The target was the putative bacterial excinuclease ABC, C subunit, or possibly one domain of it.

Target sequence: MPRRCATRNDLMKPGYVYIMTNKNNTTLYVGVTSDLERRVKEHKSKKDPKSFTARYNLNKLVYHEAHQMIGDAIAREKQLKAGNRAKKMALIESINPEWQDLIIGDE

Starting antibody Fv, numbered sequentially along each chain: VH: QVQLQESGPGLVKPSQTLSLTCSFSGFSLSDDGYAVGWIRQPSGKGLEWLAHIRWNGNAYYNPSLKSRLTISKDTSKNQVSLKITSVTAADTAVYFCARIRVTANIIDSWGQGTLVTVSS VL: DIQMTQSTSSLSASVGDRVTITCRASQSVSYALNWYQQKPGKAVKLLIYWAKKLESGVPSRFSGSGSGTDYTLTISSLQQEDFATYFCQQGFRIPLTFGQGTKLEIK

Predicted starting complex, target first:
Amino acid sequence: MPRRCATRNDLMKPGYVYIMTNKNNTTLYVGVTSDLERRVKEHKSKKDPKSFTARYNLNKLVYHEAHQMIGDAIAREKQLKAGNRAKKMALIESINPEWQDLIIGDE
Amino acid sequence: QVQLQESGPGLVKPSQTLSLTCSFSGFSLSDDGYAVGWIRQPSGKGLEWLAHIRWNGNAYYNPSLKSRLTISKDTSKNQVSLKITSVTAADTAVYFCARIRVTANIIDSWGQGTLVTVSS
Amino acid sequence: DIQMTQSTSSLSASVGDRVTITCRASQSVSYALNWYQQKPGKAVKLLIYWAKKLESGVPSRFSGSGSGTDYTLTISSLQQEDFATYFCQQGFRIPLTFGQGTKLEIK
């Protein structure tokens, strides 16, 4: 855990925790990024065809949360990854009960 | 059935600390994915988000008020409190408590608001 | 910070009119755009979330549209109870920010 004082520039580096899934909601992927729109577009376009999300067709964004600093998002991502599937499903369903694709950056 | 109710002093003198309490029912702040927060509206003006605190205790603040804000929760009492230090006339506003879905920060339930006037 | 602009502060209309209220963000908010209704003496009410999703209990004459930086709220046929002030709010990045509001008045 870092112990140095945060600088003003730390407030300019937001972080996002997000959850991707497949069409049938059977496989969940928890990720973290500083640029949610770009990262979700990369997943949906299968920019890296060998990635977990590409190999399992995890093209649906079902959850995201913004954090003021990326370090907080990273800690949250680790917490969610350590949790079981039921906890992730409960989180998704509390705010997106229909498991709708939360479209980001539509062109 | 979700209800939020603000409680505050009504009148506060300049340079003092403004303390507000939100009491809510119909949900628990132990439920993942929710936050409770504060929004204010000066008379005849727009809405300004001040702060919110998530179920896990993480707090987020509007940087425009810098370090004057402190938000805290008491999950067992279904209460969230806000303190604003060193108040001035610019802090005169109606203060709303609200529930926030953290995905897209959707403010899905609002209290009725409480007027706080900063006057000598 | 993301600034939200509602260029029209006041709009006059009659019962039965179709009304469109616009909201522009200083940078993309990726559909994390919510609309609220405020009446004097009443709690603020969520109308539309995710740019175009209708909140439960809100009449279907309300709809939302837009993407990126430009969003609109449409009321297809104004009713007496719709005269109020309407705010947009972005939820994509902390700090959360609101448009200045558009007051819809009876002509």

All structures and effects on binding described here came from computational prediction, not from laboratory measurement.

VH Thr103Asn pushed predicted binding upward. In CDR-H3, the threonine had rested against target His64 and Ile95 and hydrogen-bonded to the His64 backbone. The asparagine lay against target Tyr63 and Ile95 instead. Neighbouring VH Val102 gained contact with target Glu65, while VL Arg93 lost its hydrogen bond to target Tyr16. The longer, unbranched side chain may have seated the loop better along this target strand. The variant became the template, the design on which further edits were made.

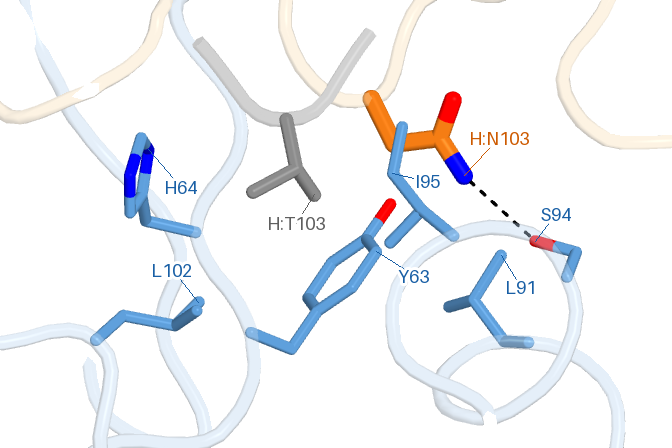
VH Thr103Asn near target Tyr63, His64 and Ile95, with the old side chain gray, the new one orange and target residues blue. Only one of the repeated predictions is pictured each time, with dashes for its possible hydrogen bonds; some don't hold up in repeat predictions, and the text doesn't count them.

VH Arg101His greatly weakened predicted binding and was discarded. The CDR-H3 arginine had only grazed target Ser94 and Ile95, yet with histidine the binder could not be placed reliably on the target. Such light contacts did not explain so large an effect.

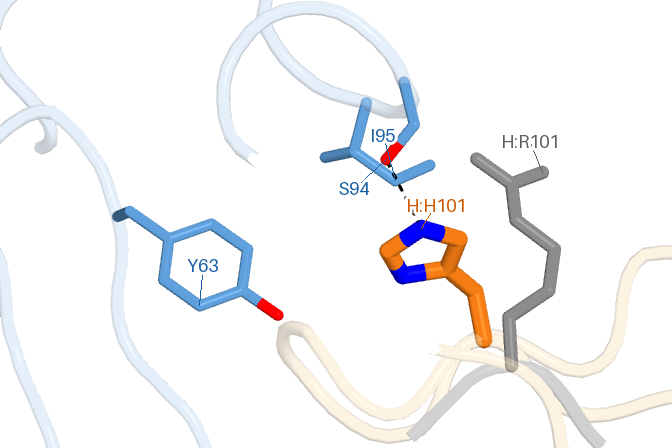
VH Arg101His beside target Tyr63, Ser94 and Ile95.

When VL Tyr31Arg was put into the template, predicted affinity fell. The CDR-L1 tyrosine had lain against target Ile103, whereas the arginine hydrogen-bonded to target Gln100 and the binder shifted. Hydrogen bonds appeared elsewhere, to target His64, Asp72 and Gln79, while that from VH Tyr60 to target His67 disappeared. In this setting, the new polar contacts apparently did not repay the disturbance, and the template was kept.

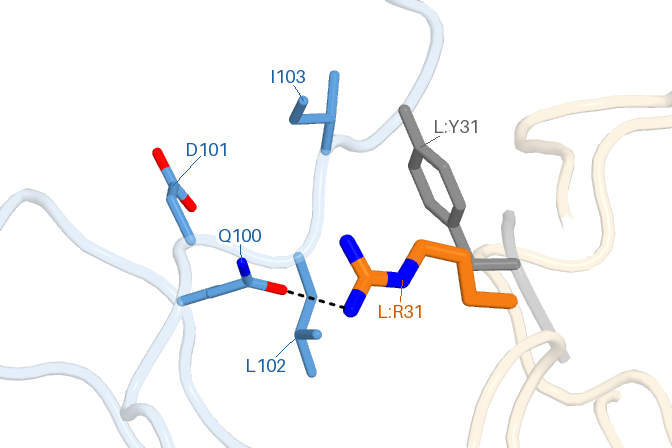
VL Tyr31Arg with target Gln100, Leu102 and Ile103.

VH Arg54Lys/VL Tyr31Arg was a large loss for predicted binding, and no dependable bound arrangement emerged. In the template, VH Arg54 of CDR-H2 had hydrogen-bonded to target His67 and the Ala66 backbone, and VL Tyr31 had contacted target Ile103. Lysine lacks arginine's broad array of hydrogen-bond donors, which may explain why this rejected pair fared worse than the VL edit alone.

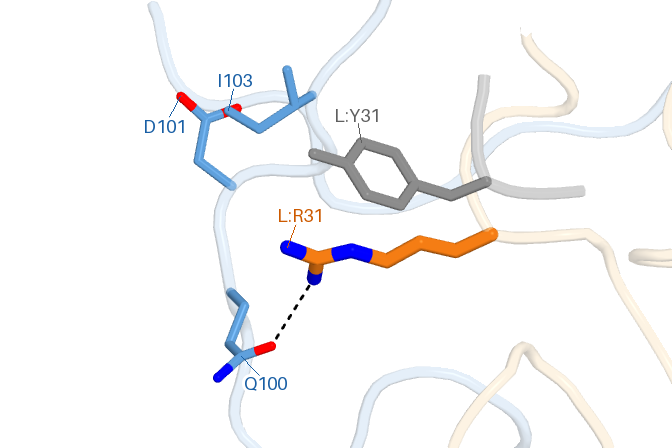
The VL Tyr31Arg edit near target Gln100, Asp101 and Ile103.

On assessment, VH Asn58Tyr was predicted to underperform the template by a wide margin. The CDR-H2 asparagine had made only glancing contact with target Asp72, and the variant's position on the target was uncertain. A bulky ring may have been hard to accommodate there, although the contacts did not establish this.

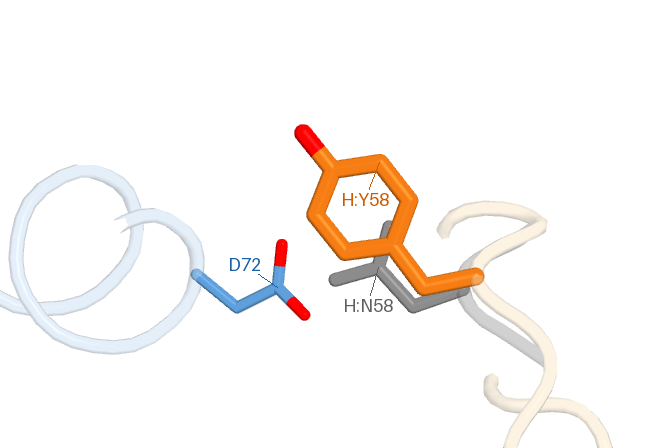
VH Asn58Tyr, overlaid on the template's pose, next to target Asp72.

VH Tyr60Ser/VL Lys52Tyr drove predicted binding sharply downward, leaving no well-defined complex. VH Tyr60 in CDR-H2 had hydrogen-bonded to target His67 and Asp72 and leaned on Gln68, while VL Lys52 in CDR-L2 had no persistent target contact. Serine's short reach was a plausible cause, but neither edit was tested alone.

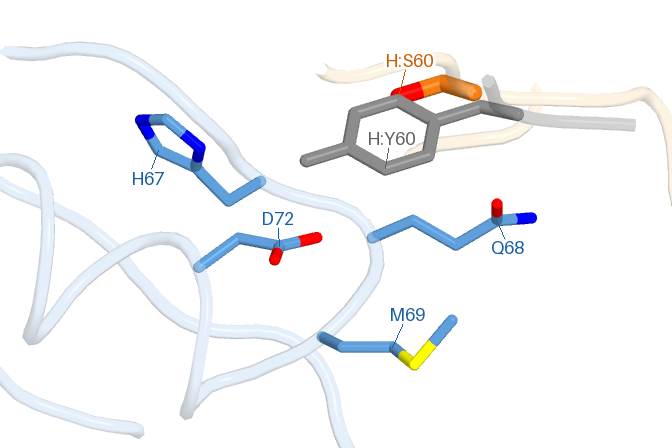
The VH Tyr60Ser edit with target His67, Gln68 and Asp72.

VH Ala104Ser severely weakened modelled binding. The CDR-H3 alanine had just brushed target His64, and the serine variant could not be positioned with confidence. The added hydroxyl may have disturbed the loop, but the contacts offered no clear explanation.

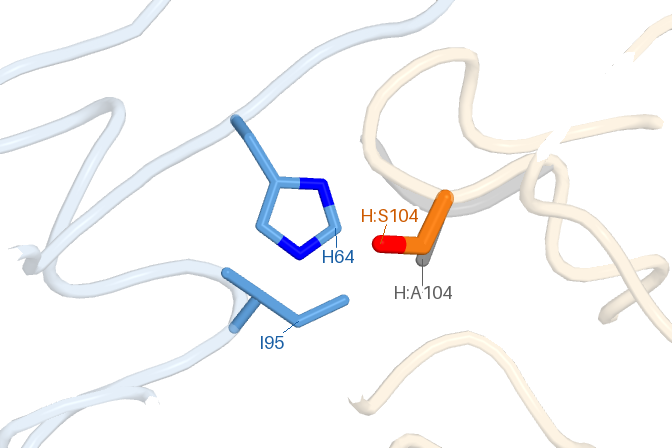
VH Ala104Ser, overlaid on the template's pose, near target His64 and Ile95.

With VH Asn58Asp/Asn103Asp in the binder, predicted affinity fell steeply, and the binding mode was unresolved. VH Asn58 had been close to target Asp72, and VH Asn103 had sat against target Tyr63 and Ile95. A carboxylate could have been repelled at the first site or poorly solvated at the second, but these effects were not separated. The template still carried only VH Thr103Asn.

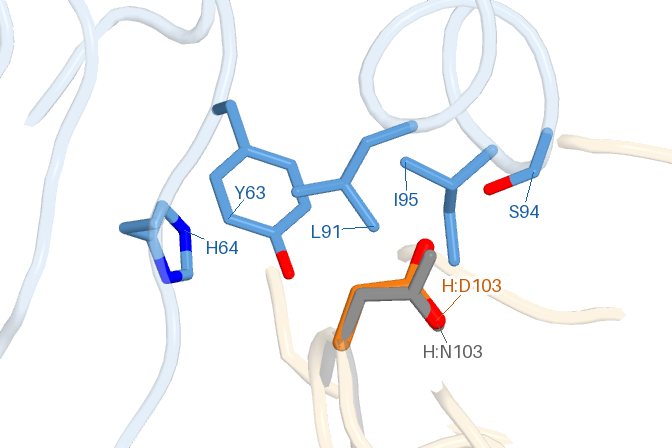
The VH Asn103Asp edit, overlaid on the template's pose, among target Tyr63, His64 and Ile95.

VH Arg101His/Val102Ala was a gain for predicted binding and became the template. Where the arginine had skimmed the surface, VH His101 nestled against target Tyr63 and Ile95 and hydrogen-bonded to Ser94. VH Ala102 traded the valine's packing against target Glu65 for light contact along target Tyr63 to Ala66. Since the histidine edit alone had fared badly, the smaller neighbour probably gave CDR-H3 room to seat the ring. The alanine was not tested by itself.

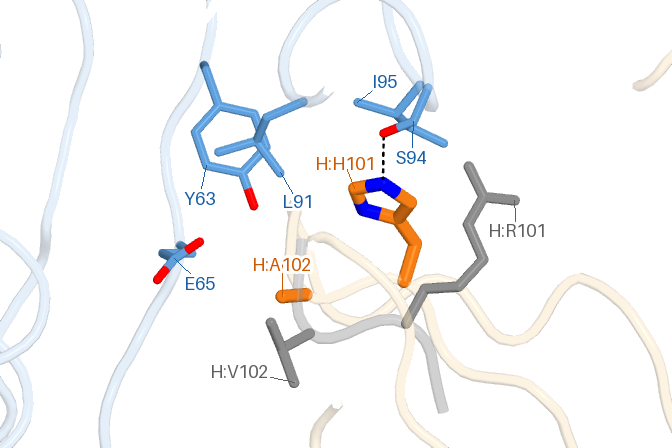
VH Arg101His/Val102Ala with target Tyr63, Glu65, Ser94 and Ile95.

Assessed again, VL Tyr31Arg was predicted to outperform the new template and was carried forward. The tyrosine had contacted target Ile103 and Ile104. The arginine kept the Ile103 contact, and VH Asp32 gained packing against target Leu91. Earlier, the same edit had engaged target Gln100 and displaced the binder, so the remodelled CDR-H3 may have held the complex in a position that suited arginine. The local contacts alone did not account for the gain.

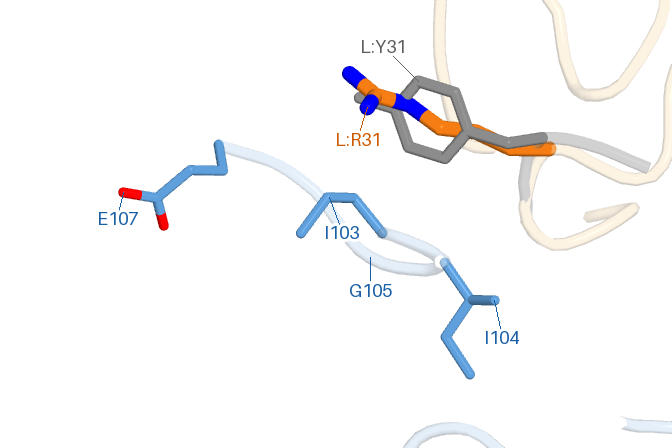
VL Tyr31Arg beside target Ile103, Ile104, Gly105 and Glu107.

VL Ser28Asp moved predicted binding downward and was not retained. The CDR-L1 serine had hydrogen-bonded to target Glu37, and aspartate placed a negative charge beside that carboxylate, probably turning attraction into repulsion. VL Lys53 also lost its hydrogen bond to target Gln100, although VH Arg54 gained one to target His67.

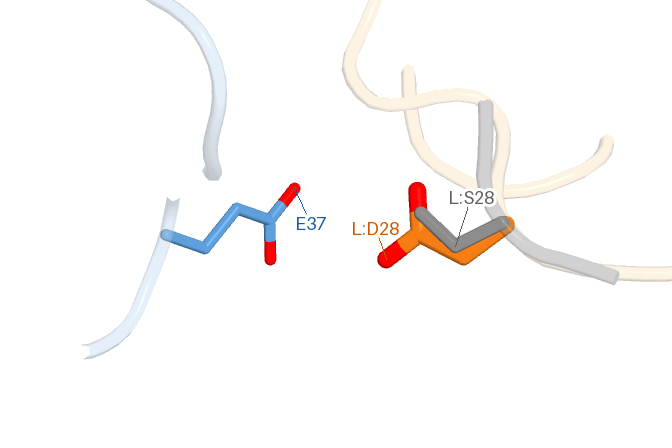
VL Ser28Asp next to target Glu37.

VL Arg31Ile/Phe92Leu greatly weakened computed binding. VL Ile31 scarcely reached target Ile103, against which the arginine had packed. In CDR-L3, VL Leu92 preserved the phenylalanine's packing and backbone hydrogen bond with target Tyr16. Target Glu37 lost its hydrogen bond from VL Ser28 and its packing with VL Ser30. This pattern suggested a loosened CDR-L1, but the loss could not be assigned to either edit.

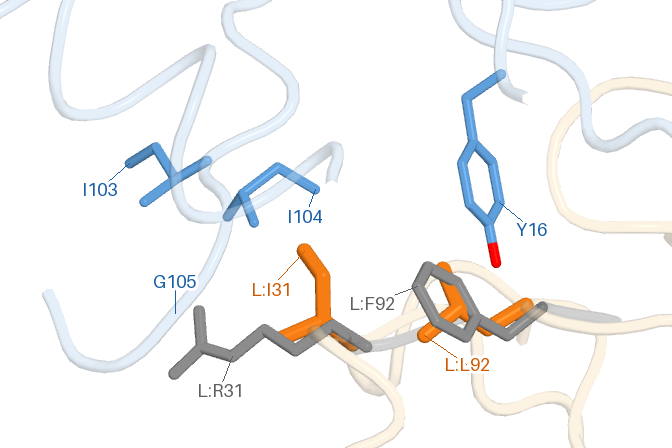
VL Arg31Ile/Phe92Leu with target Tyr16, Ile103 and Ile104.

When VH Gly33Arg was introduced, expected affinity dropped sharply. The CDR-H1 glycine had lightly touched target Tyr63 and Leu91, whereas the arginine pressed against target Ser94. VH Tyr34 and VH Arg54 lost their hydrogen bonds to the backbones of target Ser94 and Ala66, respectively, and VH Asp32 moved its packing from target Leu91 to Arg76. VH Arg54 gained a salt bridge to target Glu65 but also approached the like-charged target Arg76. The large side chain appeared to force its neighbours out of favorable positions.

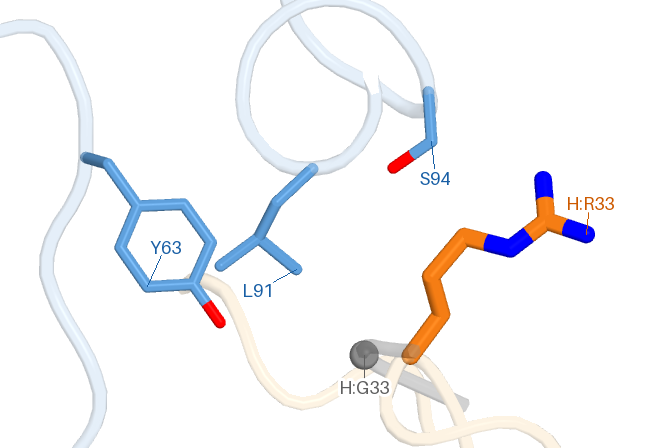
VH Gly33Arg near target Tyr63, Leu91 and Ser94.

VH Tyr60Leu was essentially binding-neutral in the prediction, so the template stood. Like the tyrosine, leucine rested on target Gln68. The VH Tyr61 backbone gained a hydrogen bond to that residue, and VL Ile94 gained contact with target Ala66 and His67, while VL Arg93 lost its packing against target Pro14. Nonpolar bulk seemed sufficient here, without a ring or hydroxyl.

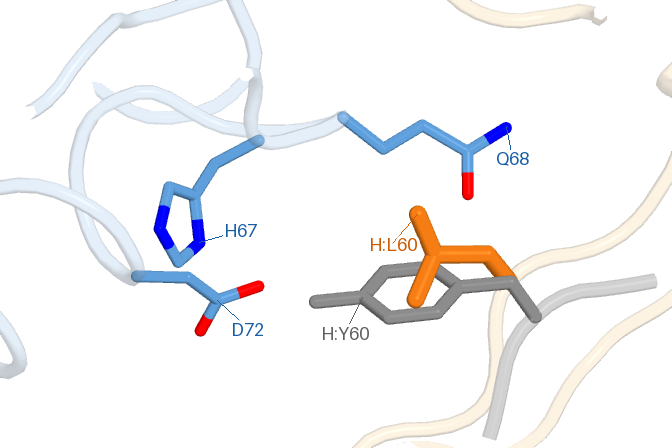
VH Tyr60Leu with target His67, Gln68 and Asp72.

VL Phe92Ile was assessed and predicted to perform much like the template, which was kept. Isoleucine maintained both the packing and the backbone hydrogen bond with target Tyr16, consistent with a site that accepted different hydrophobic side chains. New hydrogen bonds from VH Arg54 and VH Tyr60 to target His67 brought no evident benefit.

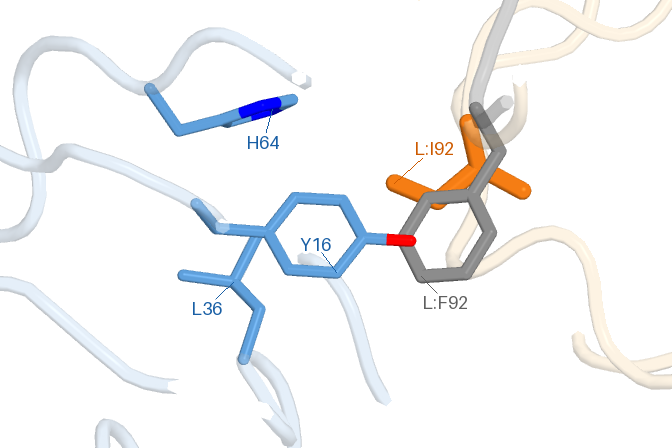
VL Phe92Ile among target Tyr16, Leu36 and His64.

VL Ser30Lys pushed modelled binding downward and was discarded. The CDR-L1 serine had packed against target Glu37 and hydrogen-bonded to it. Lysine kept that packing, formed a salt bridge with the glutamate and reached target Ile104, while VL Arg31 gained a hydrogen bond to the target Gly105 backbone. However, VL Ser28 lost its bond to target Glu37. That loss, together with the cost of ordering a flexible lysine, may have outweighed the charge pairing.

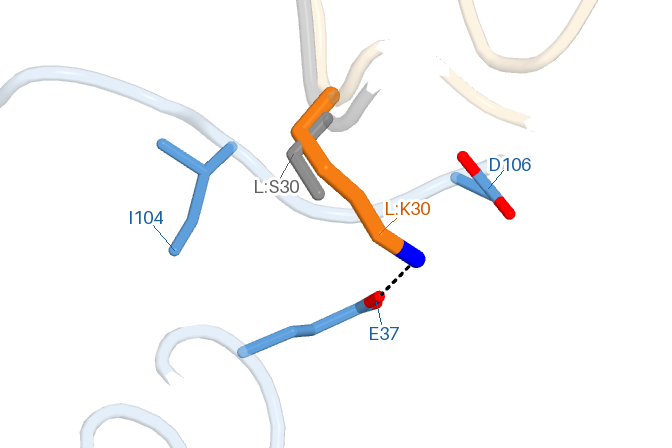
VL Ser30Lys beside target Glu37, Ile104 and Asp106.

The best design overall combined VH Arg101His/Val102Ala/Thr103Asn with VL Tyr31Arg. It was predicted to bind far better than the starting Fv, and its interface was modelled with confidence.

Final design: VH: QVQLQESGPGLVKPSQTLSLTCSFSGFSLSDDGYAVGWIRQPSGKGLEWLAHIRWNGNAYYNPSLKSRLTISKDTSKNQVSLKITSVTAADTAVYFCARIHANANIIDSWGQGTLVTVSS VL: DIQMTQSTSSLSASVGDRVTITCRASQSVSRALNWYQQKPGKAVKLLIYWAKKLESGVPSRFSGSGSGTDYTLTISSLQQEDFATYFCQQGFRIPLTFGQGTKLEIK

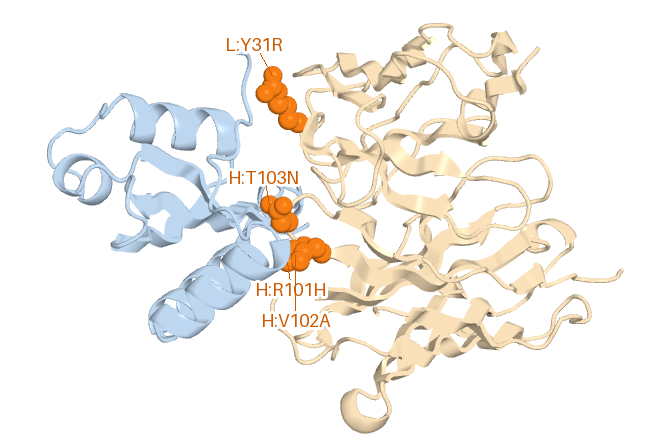
The whole final complex, with the target pale blue, the binder pale orange and side chains that differ from the start as orange spheres.

Taken together, the predictions favored a CDR-H3 fitted closely against target Tyr63 and Ile95. Histidine at VH 101 and asparagine at VH 103 combined packing there with hydrogen bonds to target Ser94 and the His64 backbone, respectively, with small alanines at VH 102 and 104. Nearby, they favored glycine at VH 33, between VH Asp32, which paired with target Arg76, and VH Tyr34, which bonded to the target Ser94 backbone. In CDR-H2, the preferred design kept VH Arg54 at the target Ala66 backbone, VH Trp55 against target Arg76 and asparagine at VH 58. Either tyrosine or leucine at VH 60 served against target Gln68.

On VL, the predictions favored small hydrogen-bond donors at positions 28 and 30 facing target Glu37, and phenylalanine or isoleucine at 92 against target Tyr16. VL Trp50 covered target Ile95, Asn96 and Leu102, and VL Lys53 paired with target Glu98. Some preferences depended on context: VH His101 was favored only alongside VH Ala102, and VL Arg31 only once both were present. The predictions argued against bulky replacements at VH 33 or 58, serine at VH 104, an acidic side chain beside target Glu37, and lysine at VL 30, even though it formed a salt bridge.